# Reading a nanobody interface on a DUF721 protein, mutation by mutation

The surface this nanobody covers is mostly helical, with exposed hydrophobic side chains among charged ones and a short loop alongside. It belongs to the target, a bacterial DUF721 domain-containing protein.

Target sequence: MKRPYELGTVINKVLRDLHIEKKVYQSQALVVWNEAVGEKISKISKPERVVNGKLFVRVDSPGWRIELIHLKGSIIKRLNTRIGVDAITDIIFI

Starting nanobody: QVQLVETGGGLVQPGGSLRLSCTASGFTVGSRAMTWYRQAPGKQRELVAVITSRDGTTNYTDSVRGRFTISRDNTKNMVYLQMNSLKPEDTAVYYCNVFLRSSWGQGTQVTVSS

In silico complex, binder last:
């Protein structure tokens, strides 16, 4: 018996490829942020990273941070529409 | 805008075959992992098959392995599900989708009955 690990290897490859693809979609949030939020918000915010579907965004102003928290749901929708899949589940303003 | 249209369903006898087609627009099917799901009456939608974006590696749920084949045609921007040796328990609405997308088309009905 010559390759029992090949069956597990095929399953692991599919799971790895899907995991990579998920991370690529999540990372696209960093690319599309400016378009999704518009010029005004893009000037006072900086998307930094995505971790497990959560987009971390630095916001320079406490007043803007409060406003963006109320807009979170609509921003997530605009991000995912531009990405083409439901990649982002939450935004954390820091 | 991503759109996916499923066709090819129908009524077939046990042991028969059907080929489902998924016509995609708004993206290139070869650039994304593509899935087939099915939903039988009163049951949750379940994954049936996946084809990965990079080298097109496939996987299947155990109940269809060896009977169903997922494939794609990048020139026509289509995804297929070849269904052989059909059983009554394969009766369901079949849906094509992009991996991680939660919006669904109308699907195509497959009914396996004697």
């Amino acid at each position: 018996m010559k390759r029992p690990y090949e069956l597990g290897t095929v399953i692991n490859k599919v799971l790895r490829d899907l995991h990579i693809e998920k991370k690529v979609y999540q990372s696209q949030a960093l690319v599309v942020w400016n378009e999704a939020v518009g010029e005004k918000i893009s000037k006072i915010s900086k998307p930094e990273r995505v971790v497990n579907g959560k987009l971390f965004v630095r916001v320079d102003s406490p007043g803007w941070r409060i406003e963006l928290i109320h807009l979170k749901g609509s921003i997530i929708k605009r991000l995912n529409t531009r990405i083409g899949v439901d990649a982002i589940t939450d935004i954390i303003f820091i | 805008q991503v759109q996916l249209v499923e066709t090819g369903g129908g009524l077939v006898q046990p042991g028969g075959s059907l080929r489902l087609s998924c016509t995609a627009s708004g993206f290139t099917v070869g650039s994304r992992a593509m899935t087939w799901y099915r939903q039988a009456p009163g049951k949750q939608r379940e994954l049936v098959a996946v084809i990965t974006s990079r080298d097109g590696t496939t996987n299947y749920t155990d109940s269809v392995r060896g009977r169903f084949t997922i494939s794609r045609d990048n020139t026509k921007n289509m995804v297929y599900l070849q269904m052989n040796s059909l059983k009554p328990e394969d009766t369901a609405v079949y849906y094509c989708n992009v991996f991680l997308r939660s919006s669904w088309g109308q699907g195509t009905q497959v009914t396996v009955s004697s």

Every structure here is computed, and every change in binding is a prediction rather than a measurement. Each variant is built on the best design so far, the incumbent, and compared with it. Mutations are always in the nanobody, and numbering runs sequentially along each chain rather than following an antibody scheme.

## 1. R32A and L100I

Problem: In CDR1, Arg32 lies against the target's Tyr25 and hydrogen-bonds to it. In CDR3, Leu100 contacts the target's Lys22 and Val85 and pairs backbones with Asp86. What do R32A and L100I do together?

Solution: They bring a predicted loss, with no reliable pose. Alanine's short reach or isoleucine's branching near the backbone could be responsible, but the two cannot be separated.

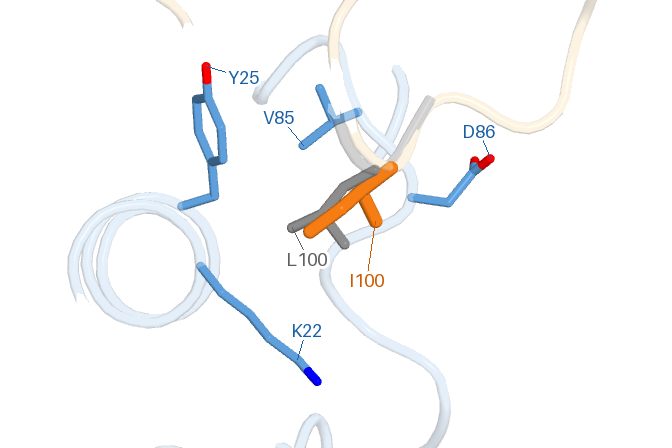
L100I laid onto the earlier pose, with the old side chain gray, the new one orange, and target Lys22, Tyr25, Val85 and Asp86 blue. Each close-up shows one of several predicted models, with close polar atoms joined by dashes; the text counts only contacts that most of the models share.

## 2. F99K

Problem: Phe99 in CDR3 rests on the target's Leu18. How does F99K fare?

Solution: A loss is predicted, and the model cannot place the binder confidently. A charged lysine is probably a poor partner for leucine.

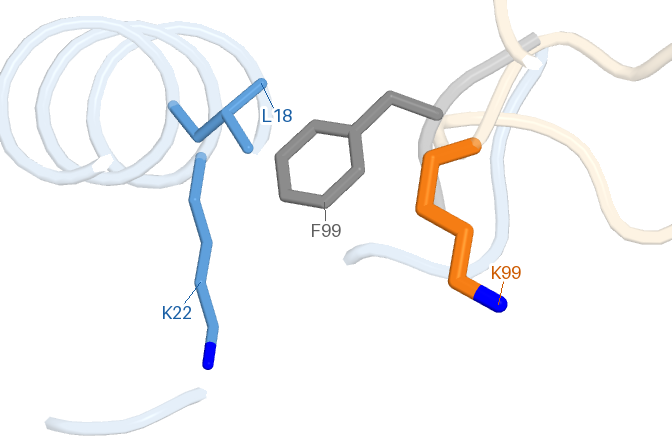
F99K laid onto the earlier pose, near target Leu18 and Lys22.

## 3. F99A

Problem: What if F99A trims that same ring, which covers the target's Leu18, to a methyl group?

Solution: This too is a predicted loss without a trustworthy pose. Being nonpolar seems insufficient here, and bulk probably matters.

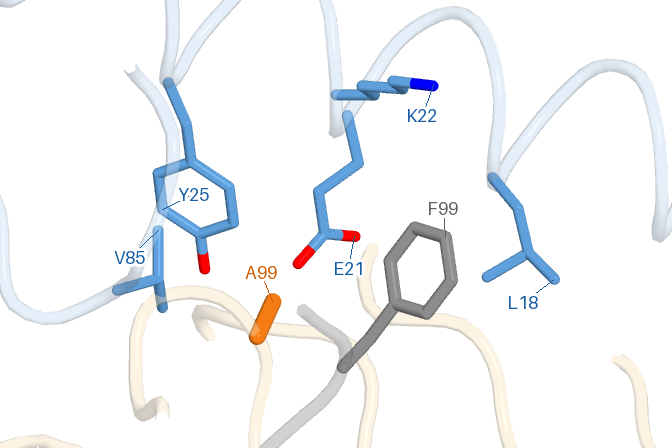
F99A laid onto the earlier pose, near target Leu18, Glu21, Lys22, Tyr25 and Val85.

## 4. T52N

Problem: Thr52 in CDR2 sits against the target's Val14 and Asp17. What follows from T52N?

Solution: The result is a predicted loss, with the pose uncertain. Asparagine lacks threonine's methyl group and may fit less well against valine.

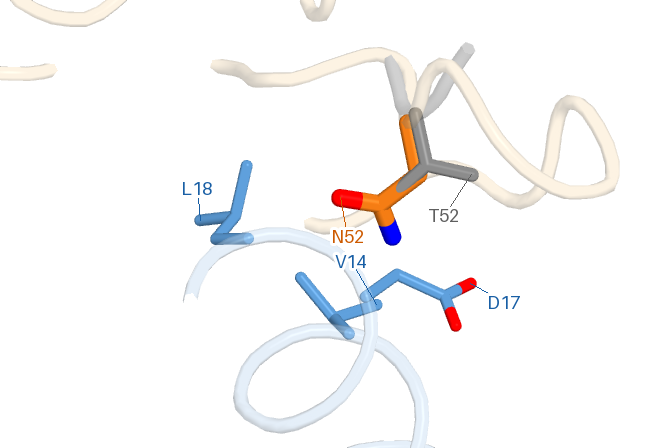
T52N laid onto the earlier pose, near target Val14, Asp17 and Leu18.

## 5. L100M

Problem: Leu100 meets the target's Lys22 and Val85, and its backbone bonds to that of Asp86. How does L100M compare?

Solution: It gives a predicted gain and becomes the incumbent. Met100 keeps the same partners, so contacts alone do not explain this. Its flexible, unbranched chain may settle more easily between helix and loop.

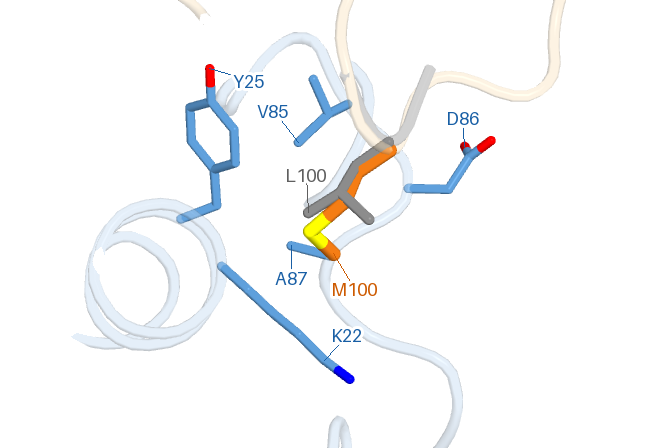
L100M with target Lys22, Tyr25, Val85, Asp86 and Ala87.

## 6. F99I

Problem: In the new incumbent, Phe99 touches the target's Leu18, Glu21 and Lys22. What does F99I change?

Solution: The prediction is a loss. Ile99 keeps those neighbors and adds Tyr25, but the pose shifts. CDR1 makes new contacts while giving up Arg32's packing on the target's Tyr25, its bond to the Ile83 backbone, and Ala33's backbone bond to Glu21. The flat ring may seat the binder in a way isoleucine cannot.

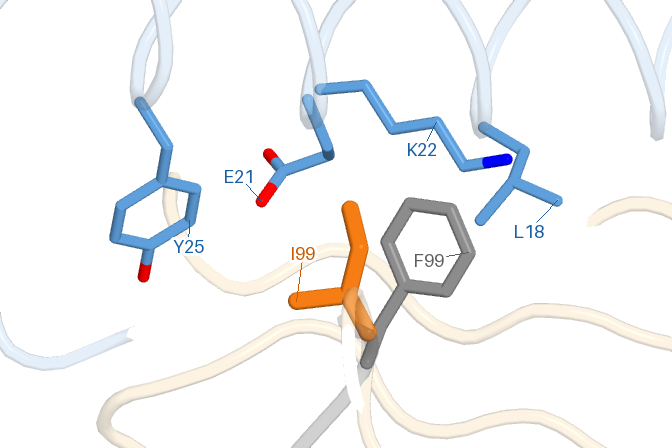
F99I with target Leu18, Glu21, Lys22 and Tyr25.

## 7. T52Y

Problem: What happens when T52Y puts an aromatic ring where Thr52 meets the target's Val14 and Asp17?

Solution: A large predicted loss follows, and no dependable pose emerges. Taken with asparagine, this suggests a snug site suited to threonine's compact shape.

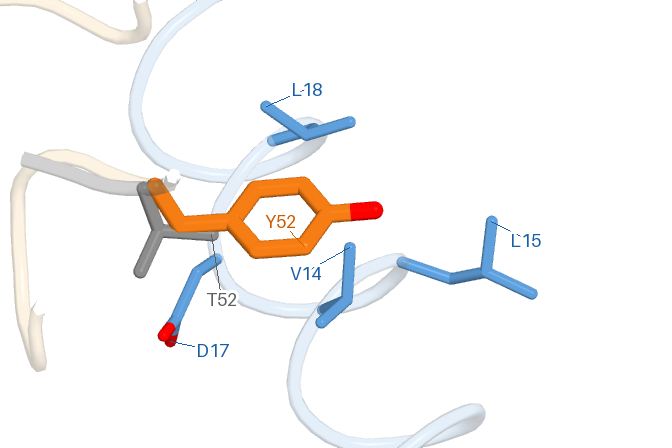
T52Y laid onto the earlier pose, near target Val14, Leu15, Asp17 and Leu18.

## 8. S53P

Problem: Ser53 in CDR2 hydrogen-bonds to the target's Glu21. What is the effect of S53P?

Solution: The variant shows a predicted loss. Pro53 only grazes Glu21. The bond is gone, though the cost may lie in proline's rigid ring constraining the loop.

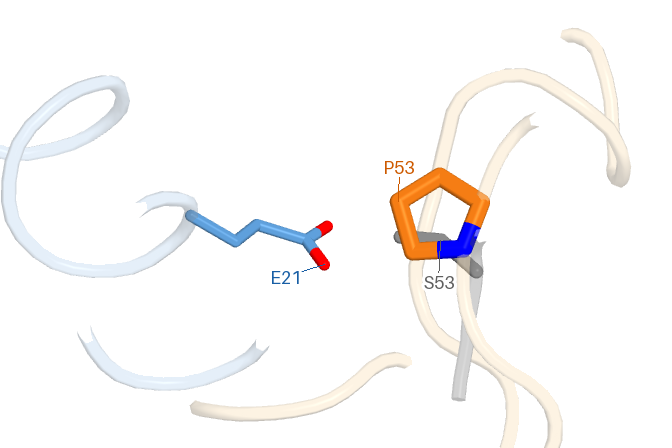
S53P with target Glu21.

## 9. R101N

Problem: Arg101 in CDR3 only brushes the target's Gly84, Val85 and Asp86. How does R101N turn out?

Solution: The predicted loss is large, and the binder has no convincing pose. Such faint contacts do not explain it. Arginine might shape CDR3 or offer a helpful charge near Asp86.

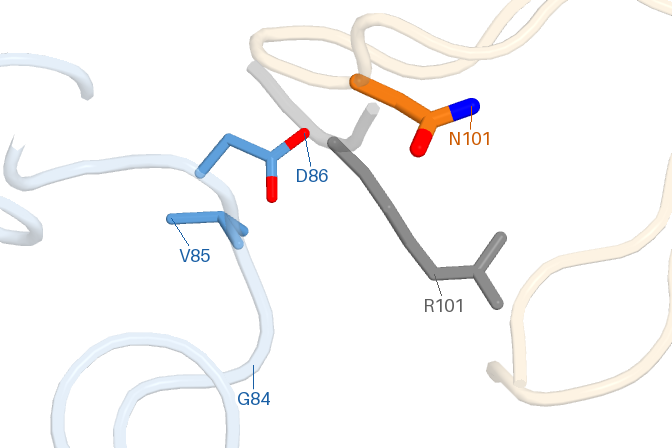
R101N with target Gly84, Val85 and Asp86.

## 10. A33S

Problem: Ala33 in CDR1 bonds to the target's Glu21 through its backbone. What comes of A33S?

Solution: A predicted gain makes this the incumbent. Ser33 keeps the backbone bond and adds a side-chain bond to Glu21, the likely benefit, since a hydroxyl suits a carboxylate. Elsewhere, Arg54 settles against the target's Asp17 and framework Arg65 against its Leu7.

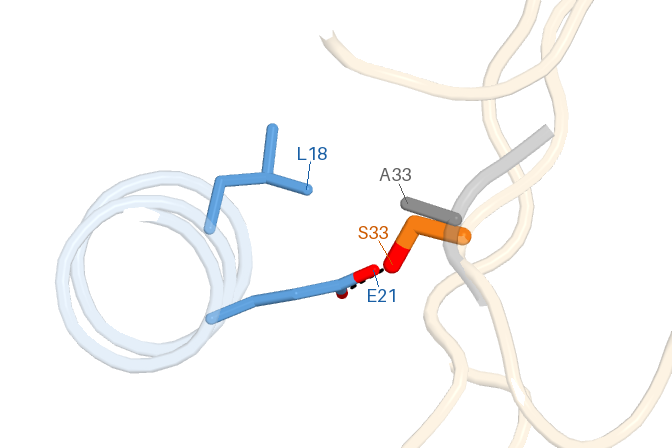
A33S with target Leu18 and Glu21.

## 11. N59L and S102Y

Problem: Asn59 in CDR2 touches the target's Val14, while Ser102 in CDR3 bonds to Asp86 through backbone and side chain. How do N59L and S102Y perform together?

Solution: The pair earns a predicted gain and is carried forward. Leu59 spans the target's Ile11 and Val14. Tyr102 keeps the backbone bond and trades the side-chain bond for packing against Asp86. The binder's Val2 reaches the target's Gly84, while its Val50 leaves Leu18. Better nonpolar coverage is a plausible reason, but neither mutation can claim the credit alone.

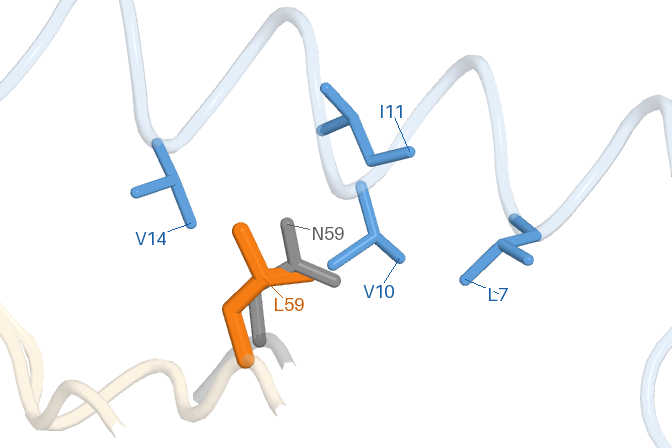
N59L with target Leu7, Val10, Ile11 and Val14.

## 12. R32P

Problem: Arg32 now lies along the target's Tyr25 and bonds to the Ile83 backbone. What does R32P do?

Solution: It produces a predicted loss. Pro32 still touches Tyr25 but cannot donate the hydrogen bond, and it may reshape CDR1. New contacts from the binder's Thr28, Val29 and Thr57 apparently do not compensate.

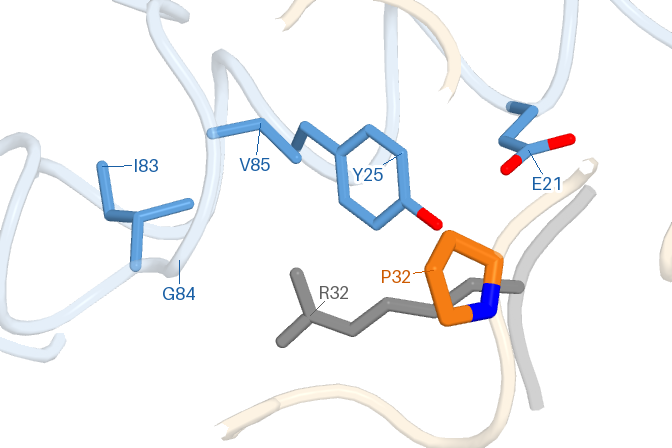
R32P with target Glu21, Tyr25, Ile83, Gly84 and Val85.

## 13. R101L

Problem: With Arg101 still skimming the target's Gly84, Val85 and Asp86, how does R101L fare?

Solution: The model predicts a loss. Leu101 makes the same glancing contacts, which again explain little. Both replacements tried here remove a positive charge, so that may be what counts.

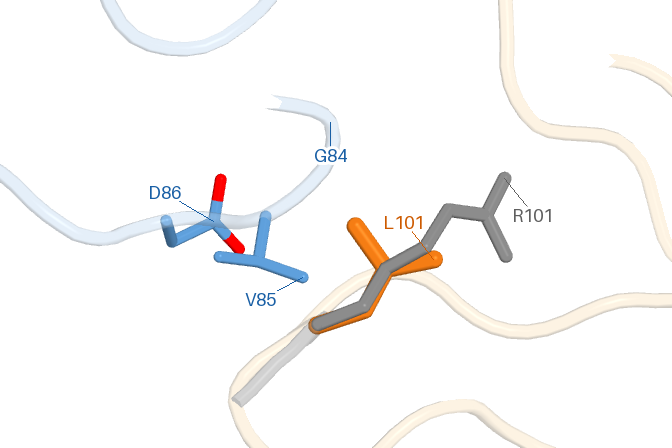
R101L with target Gly84, Val85 and Asp86.

## 14. S33G and L59I

Problem: Ser33 holds the target's Glu21 by backbone and side chain, and Leu59 covers its Ile11 and Val14. Where do S33G and L59I lead?

Solution: They lead to a large predicted loss. Gly33 retains only the backbone bond, while Ile59 keeps leucine's partners. Given A33S, the missing hydroxyl is a natural suspect, but glycine's flexibility or isoleucine's shape could contribute.

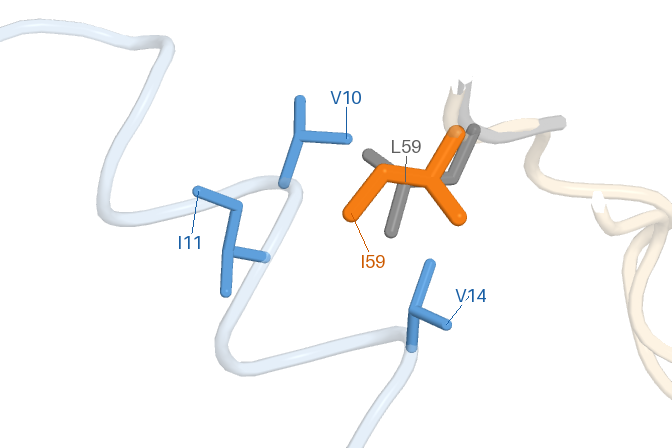
L59I with target Val10, Ile11 and Val14.

## 15. R32Y

Problem: Arg32 links the target's Tyr25 and Ile83 backbone. What happens with R32Y?

Solution: The outcome is a predicted loss. Tyr32 keeps both interactions and adds the target's Gly84 and Val85, while the binder's Val2 loses Gly84. The contacts offer no clear explanation, though arginine's charge or flexibility may matter.

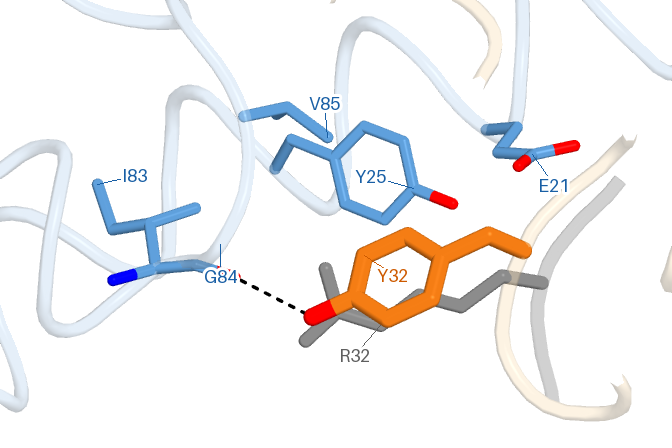
R32Y with target Glu21, Tyr25, Ile83, Gly84 and Val85.

## 16. S53A

Problem: What if S53A removes the hydroxyl that Ser53 offers to the target's Glu21?

Solution: Predicted binding is essentially unchanged, and the incumbent stays. Ala53 scarcely reaches Glu21. Thr57 gains a bond to the target's Lys13, while Arg54 loses both its salt bridge to Asp17 and its unfavorable closeness to Lys13. The serine's bond looks dispensable, suggesting that proline's trouble was its backbone.

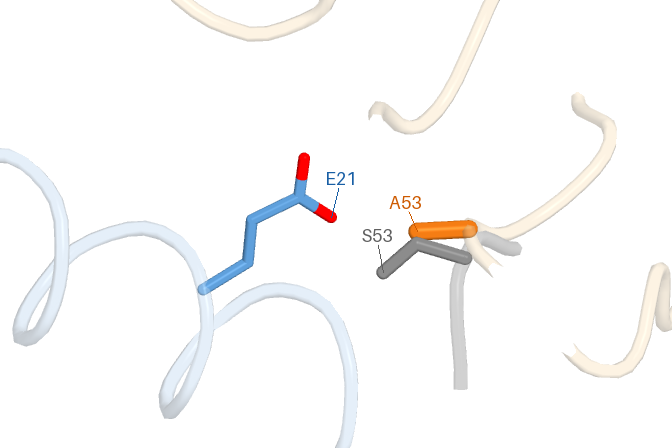
S53A with target Glu21.

## What this target wants

The best design is variant 11, carrying A33S, N59L, L100M and S102Y. It has a confidently modelled interface and a large predicted gain over the start.

Final nanobody: QVQLVETGGGLVQPGGSLRLSCTASGFTVGSRSMTWYRQAPGKQRELVAVITSRDGTTLYTDSVRGRFTISRDNTKNMVYLQMNSLKPEDTAVYYCNVFMRYSWGQGTQVTVSS

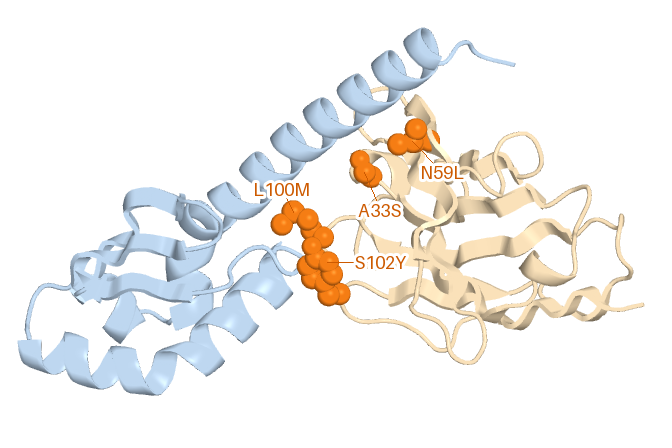
The final complex, with the target pale blue, the binder pale orange, and side chains that differ from the start as orange spheres.

Along the target's helix, the predictions favor phenylalanine at binder position 99 over Leu18, compact threonine at 52 against Val14, and serine at 33 bonding to Glu21. Position 53 accepts serine or alanine. Nearby, the binder's Arg54 and Asp55 form salt bridges with the target's Asp17 and Lys13, though neither was mutated.

At the target's loop, they favor methionine at 100, between Lys22 and Val85, with backbone bonds from 100 and 102 to Asp86. Arginine is preferred at 32, bridging Tyr25 and Ile83, and at 101, despite its light contact. Leu59 over the target's Ile11 and Val14, and Tyr102 against its Asp86, are supported only as a pair.

The predictions argue against smaller or charged residues at 99, larger ones at 52, proline at 32 or 53, and combining Gly33 with Ile59. They also warn against judging by contacts alone: Ile99 and Tyr32 each touch more target residues than the side chains they replace, yet both are predicted losses.